Engineer: The target is a VapC family toxin from a type II toxin-antitoxin system of Sphingomonas sp., with this sequence: MSLLVVDASVVGPLVFEDERSTLTPAIEALIASQDCSTAAHWPLEVANLILMGVRRGRALVADAQQAFELLDGLGLALDTETGTRAWSASYQLASKHRLTLYDAAYLELAKRSSAGLLSLDKRLVEAALSEGVAVPVLP

The starting design is a nanobody: QVQLVESGGALVQPGGSLRLSCAASGFTISGYKLRWYRQAPGKEREWVAGMIPTLGTLSYEDSVKGRFTISRDDARNTVYLQMNSLKPEDTAVYYCNVPKDGQYWGQGTQVTVSS

Co-folded model of the target and the binder:
């Protein structure tokens, strides 16, 4: 039983037809089997990802409303300290690893919670490994 | 206001079968991640099976794959765990769980597998 922080990058394979891959079942199984959390900005980030994907003509697996219902059903706990950490630990991690602040907030949460990090963002994963944050092995 | 109530736990012989039920009230199960956990005496609670209905995802702990099946009945608002080919090491209190706003747990149902 481990706690897993989930960032926005994992949403694409769940909601866009063109992102389905051999990784998708592994992502789904991890989310189904573990306690999951995310940073407070995750809902805005995923809504924007869907909005921009649709504007670019990408096909959703369903429609936007059904995608939001799917995402709500994943059981991710929203962090209550994301904003409090933004000007301190998260900023320091963003500066150290040359991440956006939004990405660094997921890493900060994983560190603070002693959680693993589930992300498809290579730079964020590299930063997590260098900070001693466990990253699930994906096929 | 969310309530989960497990039932169906019993004493069974090795090789036997049981079906556990978890009746939910205060929300509709079809939209949310649903899980079964178990806790043997003196051990930590461990995850057994999970489903994400909106994705159609089912996932099982390795030692129960092929023997246990998680399912749901939306009309009864109930989650099930069908347990076949039961072994003594399956002896535990079984809990259902919904990780919605504050994590909801049932009170558990005792399964004992003994000859």

How does it sit on the toxin?

Analyst: All structures and binding outcomes here are computed predictions, with nothing measured in a laboratory. Numbering is sequential along each chain, without an antibody scheme.

In CDR1, the binder's Lys33 hydrogen-bonds to the backbone of target Ile31 and Gln34 and lies against Ala32 and Leu74, while its own backbone bonds to that of target Gly73. Binder Arg35 also bonds to the target's Gln34 backbone and forms a salt bridge with Asp35.

In CDR2, Ile52 rests on a hydrophobic patch of target Ile31, Ala32 and Leu74. Binder Thr54 and Leu55 meet target Leu70, while Leu55 and Thr57 lie against target Glu28, the threonine adding a hydrogen bond. Pro99 in CDR3 touches target Gly75, and framework residues Tyr37 and Trp47 meet target Met1 and Ser33, respectively.

Engineer: What does Gly50Asp/Ile52Val do to the binder?

Analyst: It ranks far worse than the start, with no reliable binding pose. Binder Gly50 only grazes target Ala32, so aspartate may introduce charge where there is little room, while valine shortens the side chain on the hydrophobic patch. Either could be responsible.

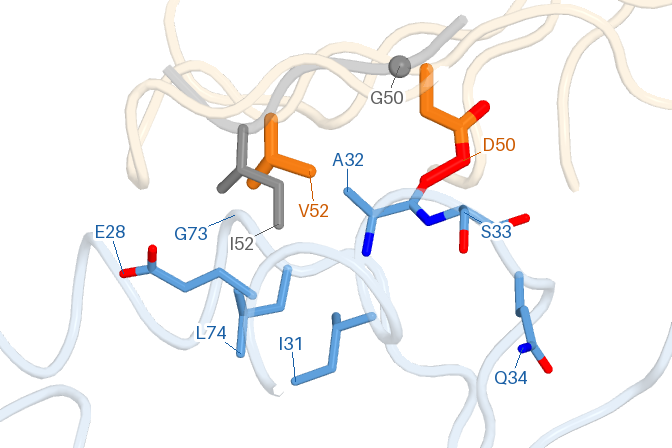
Gly50Asp/Ile52Val near target Ile31, Ala32 and Leu74, with old side chains gray, new ones orange and target residues blue. In every panel, a dashed line is a polar contact in that particular model; the text counts only contacts that most of the models share.

Engineer: And Lys33Tyr/Thr57Lys?

Analyst: The modelled interaction gets much weaker, and the binder's placement becomes uncertain. Tyrosine cannot reproduce the way lysine's ammonium group bonds to the target backbone. Lysine at 57 might seem suited to target Glu28, but the pair reveals nothing about it alone.

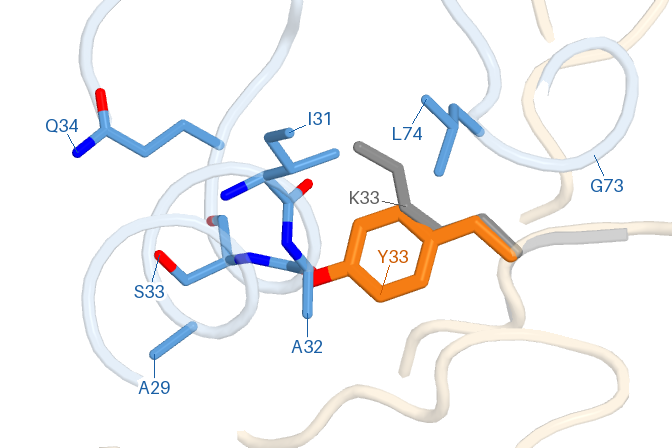
Lys33Tyr, overlaid on the earlier design's pose, near target Ile31, Gln34 and Leu74.

Engineer: What about Ile52Arg alone?

Analyst: That ranks far worse, and no dependable pose emerges. Isoleucine's compact hydrocarbon matches target Ile31, Ala32 and Leu74, whereas a long, charged arginine probably cannot settle on that nonpolar surface.

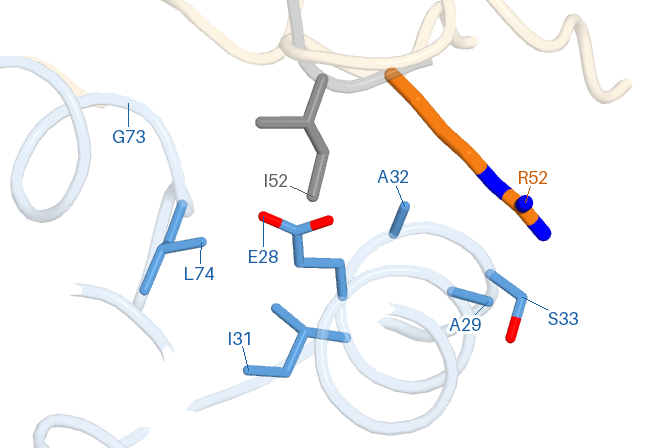
Ile52Arg beside target Ile31, Ala32 and Leu74.

Engineer: How does Tyr32Ala in CDR1 fare?

Analyst: It ranks better and becomes the best design so far. The tyrosine only brushes target Asp72 and Gly73, and alanine still brushes Gly73. Elsewhere, binder Thr54 gains a hydrogen bond to the target's Leu70 backbone and Leu55 reaches target Leu74, while Pro99 eases off target Gly75. Removing a bulky, little-used ring may let CDR2 sit closer.

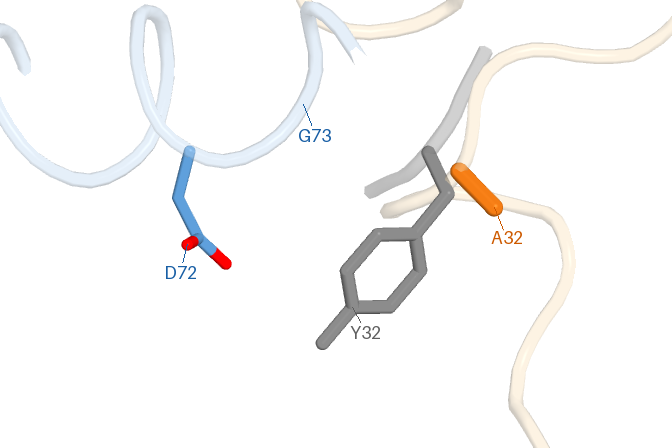
Tyr32Ala next to target Asp72 and Gly73.

Engineer: Building on that, what happens with Lys33Arg/Ile52Leu/Thr54Asp/Ser59Val?

Analyst: The variant ranks far worse and cannot be placed with confidence. It alters the binder's backbone-binding lysine, the isoleucine on the patch, the threonine bonded to target Leu70 and the serine against target Ala29. Arginine and leucine preserve the chemistry but change the shape, which may matter, though no substitution is isolated.

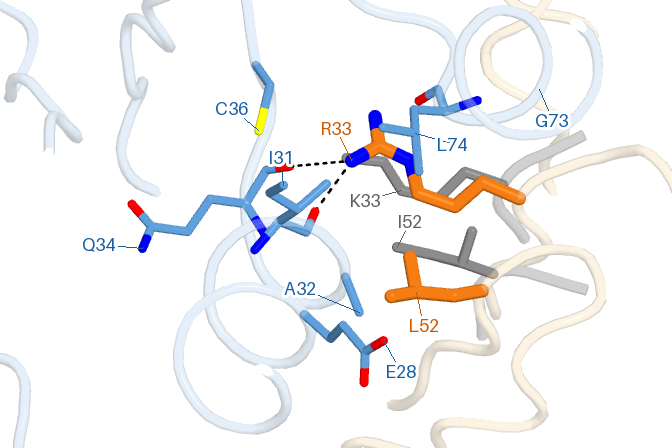
Lys33Arg/Ile52Leu among target Ile31, Ala32, Gln34 and Leu74.

Engineer: And Ala32His/Arg35Asp/Ile52Phe/Pro99Gln?

Analyst: A much weaker modelled interaction, without a credible pose. The salt bridge to target Asp35 gives way to a like charge, and phenylalanine may crowd the patch. Binder positions 32 and 99 have only glancing contacts beforehand, but could contribute too.

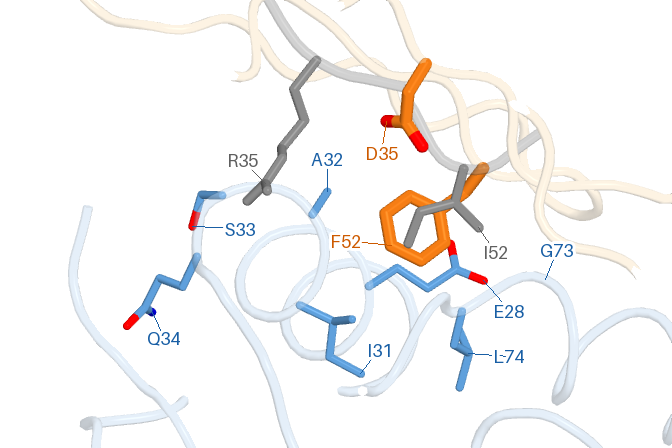
Arg35Asp/Ile52Phe near target Ile31, Ala32, Gln34 and Leu74.

Engineer: What comes of Ile52Arg/Thr57Arg?

Analyst: It ranks far worse, with the pose unresolved. Arginine at 57 could in principle replace threonine's hydrogen bond to target Glu28 with a salt bridge, but it does not rescue a binder carrying Arg52.

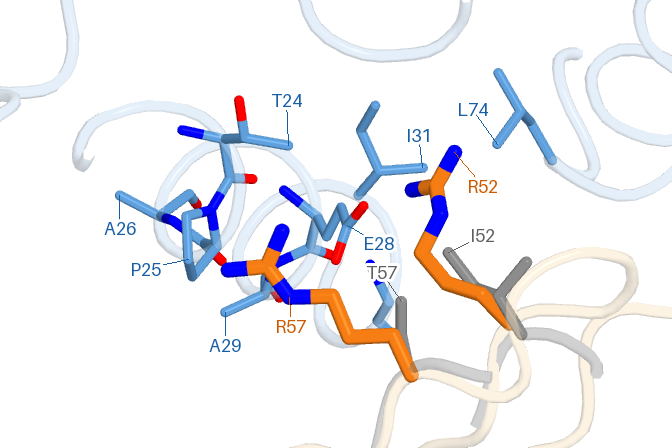
Ile52Arg/Thr57Arg, overlaid on the earlier design's pose, near target Glu28, Ile31 and Leu74.

Engineer: How about Thr57Val/Pro99Val?

Analyst: The modelled interaction gets stronger, and both substitutions carry forward. Binder Val57 stays against target Glu28 without the hydrogen bond, although Leu55 loses its contact there. Val99 sits against target Gly75, which proline had only skimmed. That closer fit may explain the gain, but the two changes come together.

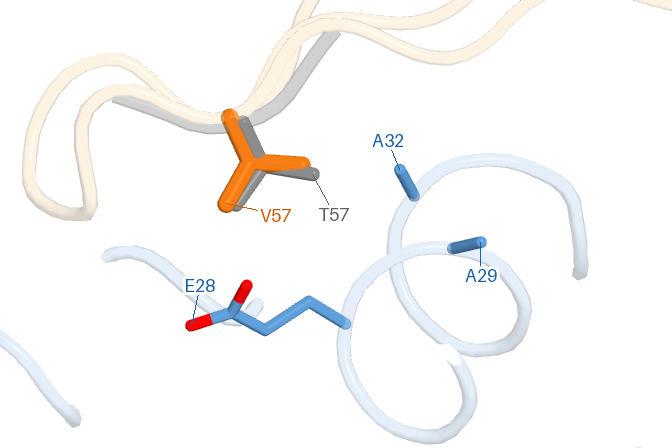
Thr57Val beside target Glu28, Ala29 and Ala32.

Engineer: What does Ser30Arg/Leu58Thr/Val99Ser/Asp101Gly give?

Analyst: This ranks better and is now the best design so far. The contacts do not explain why: binder positions 30, 58 and 101 have no consistent target contact before or after, and Ser99 touches target Gly75 less than valine does. A more positive net charge or altered loop flexibility might help.

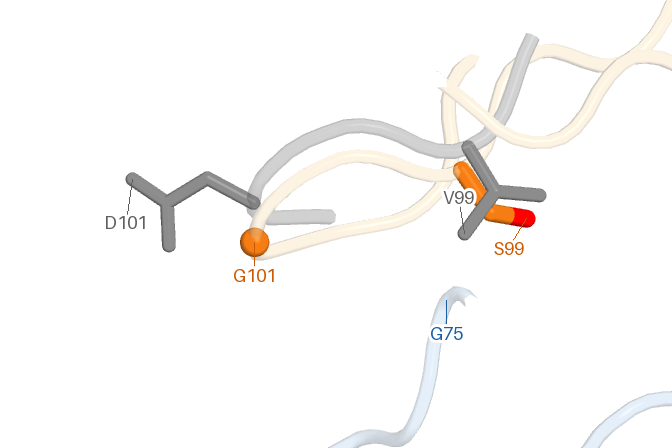
Val99Ser/Asp101Gly with target Gly75.

Engineer: From there, Lys33Ser/Thr54Trp?

Analyst: It ranks far worse, leaving no trustworthy pose. By now binder Lys33 bonds to the backbone of target Leu74 as well as Ile31 and Gln34, and serine is probably too short to reach them. Tryptophan may also be too large for threonine's place against target Leu70 and Gly73.

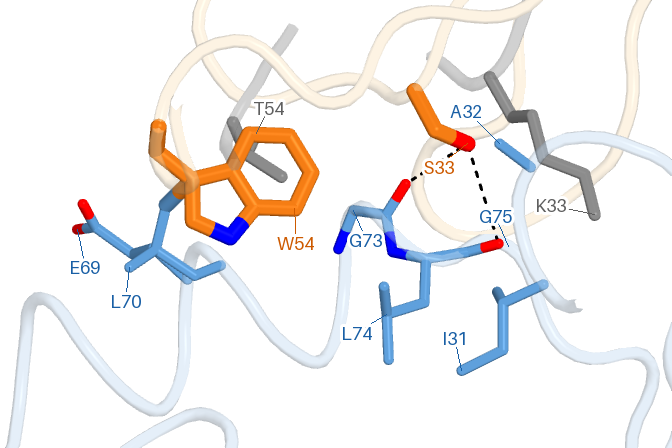
Lys33Ser/Thr54Trp near target Ile31, Leu70, Gly73 and Leu74.

Engineer: And Lys33Arg/Thr54Ser/Leu55Ala/Ser59Gly?

Analyst: The modelled interaction weakens sharply, and the binder has no well-defined position. The CDR2 substitutions trim side chains that cover target Glu28, Ala29, Leu70, Gly73 and Leu74. Arginine's broad, flat tip may also fit lysine's site poorly, but these effects cannot be separated.

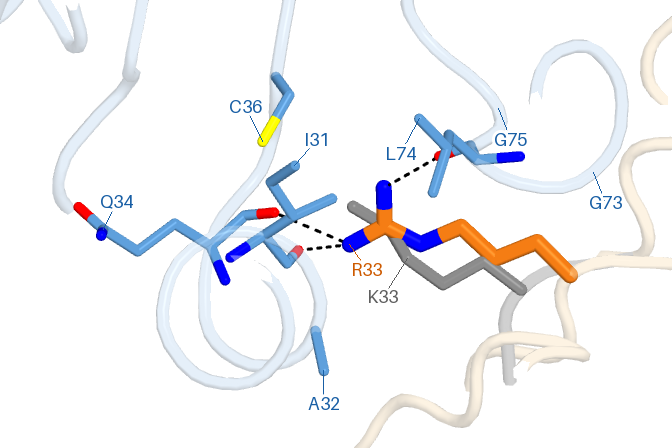
Lys33Arg among target Ile31, Gln34 and Leu74.

Engineer: What happens with Arg35Gly/Leu55Ile?

Analyst: That ranks worse. Glycine gives up the salt bridge to target Asp35 and the bond to Gln34. Binder Ile55 keeps target Glu28 and Leu70 but misses Leu74, and Lys33 loses its bond to that leucine. New contacts from binder Tyr37, Ser99 and Lys100 to target Asp35, Gly75 and Asp72, respectively, apparently do not compensate.

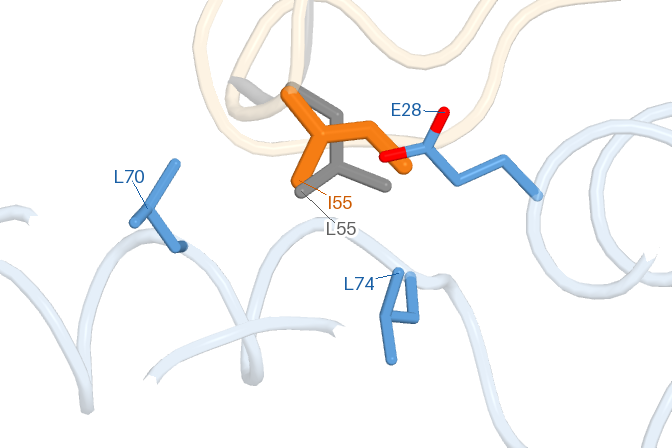
Leu55Ile with target Glu28, Leu70 and Leu74.

Engineer: What about Lys33Asp by itself?

Analyst: It ranks far worse, with no convincing pose. Backbone carbonyls, such as those of target Ile31, Gln34 and Leu74, accept hydrogen bonds from lysine. Aspartate is short, negative and unable to donate them, which suggests that the lysine anchors the interface.

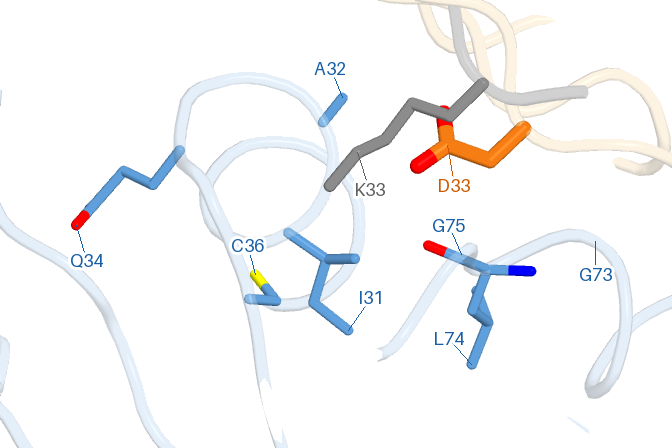
Lys33Asp near target Ile31, Gln34 and Leu74.

Engineer: And Thr54Asn?

Analyst: The ranking is about the same, so threonine stays. Asparagine still lies against target Leu70 and Gly73, with its hydrogen bond moving from the Leu70 backbone to that of Glu69. Binder Lys33 loses its bond to target Leu74. Another small polar side chain appears acceptable here.

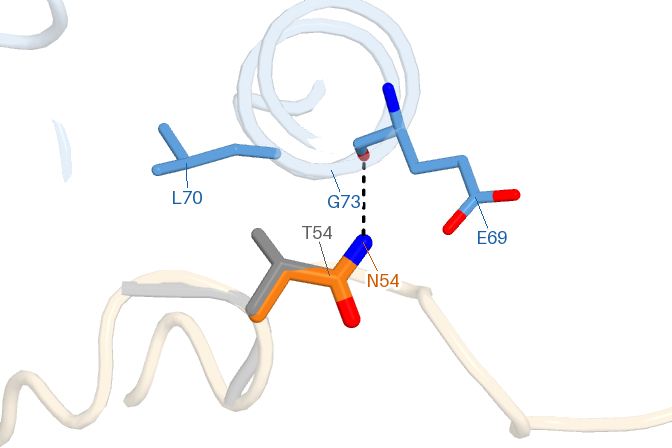
Thr54Asn beside target Glu69, Leu70 and Gly73.

Engineer: What does the reversion Val57Thr do?

Analyst: The modelled interaction is essentially unchanged, and valine is kept. Both side chains rest on target Glu28, and threonine restores the hydrogen bond. That bond seems to add little, perhaps because water competes for the glutamate.

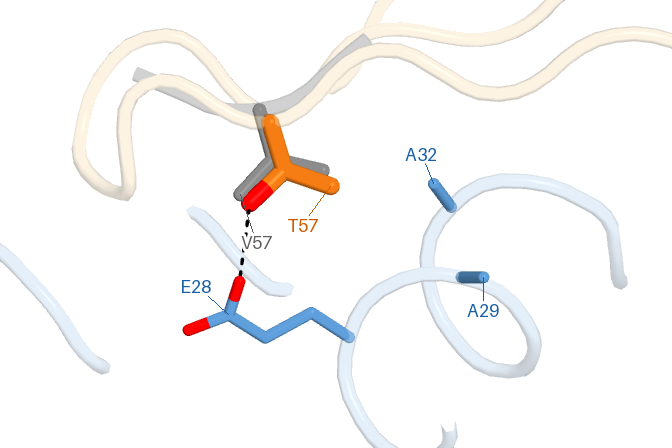
Val57Thr beside target Glu28, Ala29 and Ala32.

Engineer: How does Arg35Asn/Val57Ile/Ser59Thr/Ser99Gln compare?

Analyst: It ranks worse. Binder Asn35 merely grazes target Ala32, giving up arginine's bonds to Gln34 and Asp35, and Lys33 loses its bond to target Leu74. In return, binder Ile57 and Thr59 reach target Ala32, Gln99 and Tyr37 hydrogen-bond to target Asp35, and Lys100 pairs with target Asp72. Neutral partners for Asp35 may be a poor replacement for arginine.

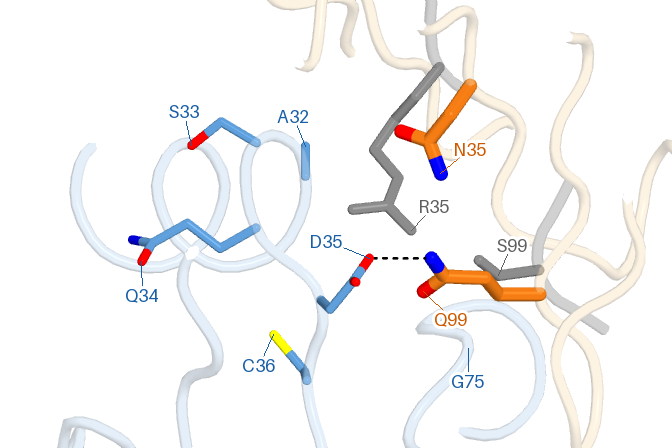
Arg35Asn/Ser99Gln near target Ala32, Gln34, Asp35 and Gly75.

Engineer: And Arg35Pro/Leu55Pro?

Analyst: The modelled interaction gets far weaker. Neither proline keeps a stable target contact, so arginine's salt bridge and leucine's hydrophobic contacts both go. Hydrogen bonds from binder Thr54 to target Leu70 and binder Gln103 to target Asp35 also disappear. Binder Tyr37, Ile52 and Pro53 pick up target Asp35, Glu28 and Gly73, respectively, possibly because the prolines reshape the backbone.

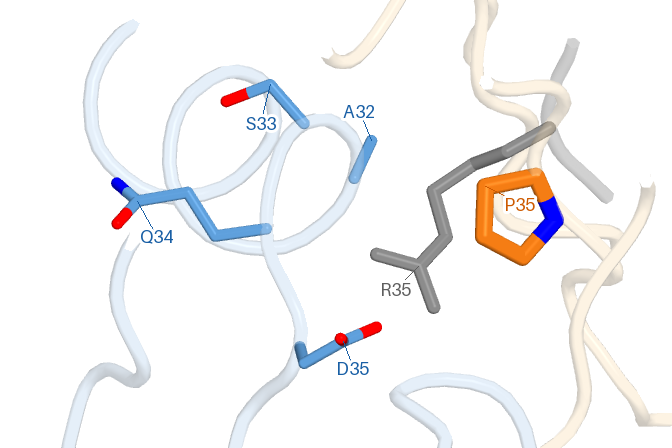
Arg35Pro near target Gln34 and Asp35.

Engineer: What about Gly31Phe/Ile52Arg/Thr54Ile/Leu55Phe?

Analyst: It ranks far worse and yields no reliable pose. Ile52Arg, already damaging alone, may be enough to explain that. In addition, Ile54 lacks the hydroxyl for bonding to target Leu70, and phenylalanines add bulk where binder Gly31 skims target Gly73 and Leu55 meets the target's leucines.

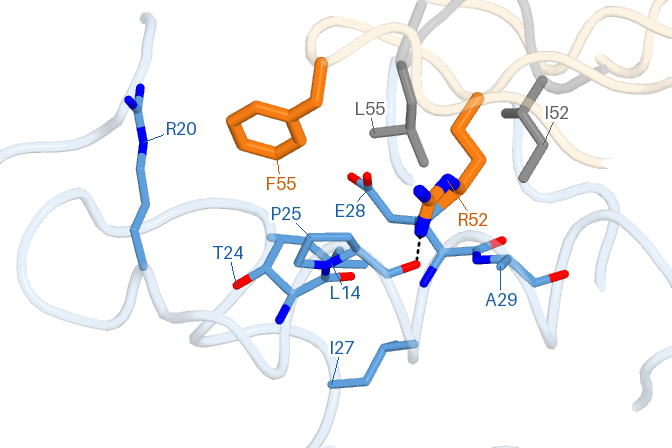
Ile52Arg/Leu55Phe with target Thr24, Ile27, Glu28 and Ala29.

Engineer: Which design is best overall?

Analyst: The one carrying Ser30Arg/Tyr32Ala/Thr57Val/Leu58Thr/Pro99Ser/Asp101Gly, which ranks far better than the start and has a confidently predicted interface. Its sequence is: QVQLVESGGALVQPGGSLRLSCAASGFTIRGAKLRWYRQAPGKEREWVAGMIPTLGVTSYEDSVKGRFTISRDDARNTVYLQMNSLKPEDTAVYYCNVSKGGQYWGQGTQVTVSS

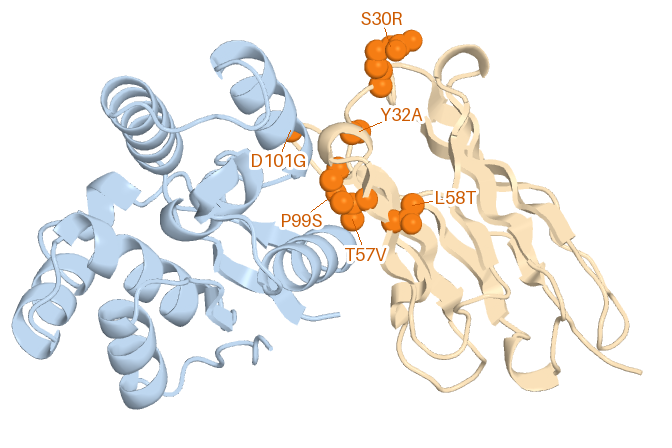
The final complex, with the target pale blue, the binder pale orange and side chains that differ from the start as orange spheres.

Engineer: So what does this target want from a binder?

Analyst: The predictions favor keeping the central contacts and adjusting their surroundings. The clearest preferences, each supported by a single substitution, are binder Lys33, donating hydrogen bonds to the target backbone, and Ile52, covering target Ile31, Ala32 and Leu74. Combined substitutions also point to binder Arg35 as the positive partner for target Asp35, and Leu55 as hydrophobic cover for target Leu70 and Leu74.

Around that core, alanine is favored over tyrosine at binder position 32. Position 54 accepts threonine or asparagine as a small hydrogen-bond donor, and 57 accepts valine or threonine.

The predictions argue against an acid at 33, arginine at 52 and, less directly, removing Arg35 or putting prolines at 35 and 55. Every variant that alters 33, 35 or 52 ranks worse, even when new contacts appear elsewhere.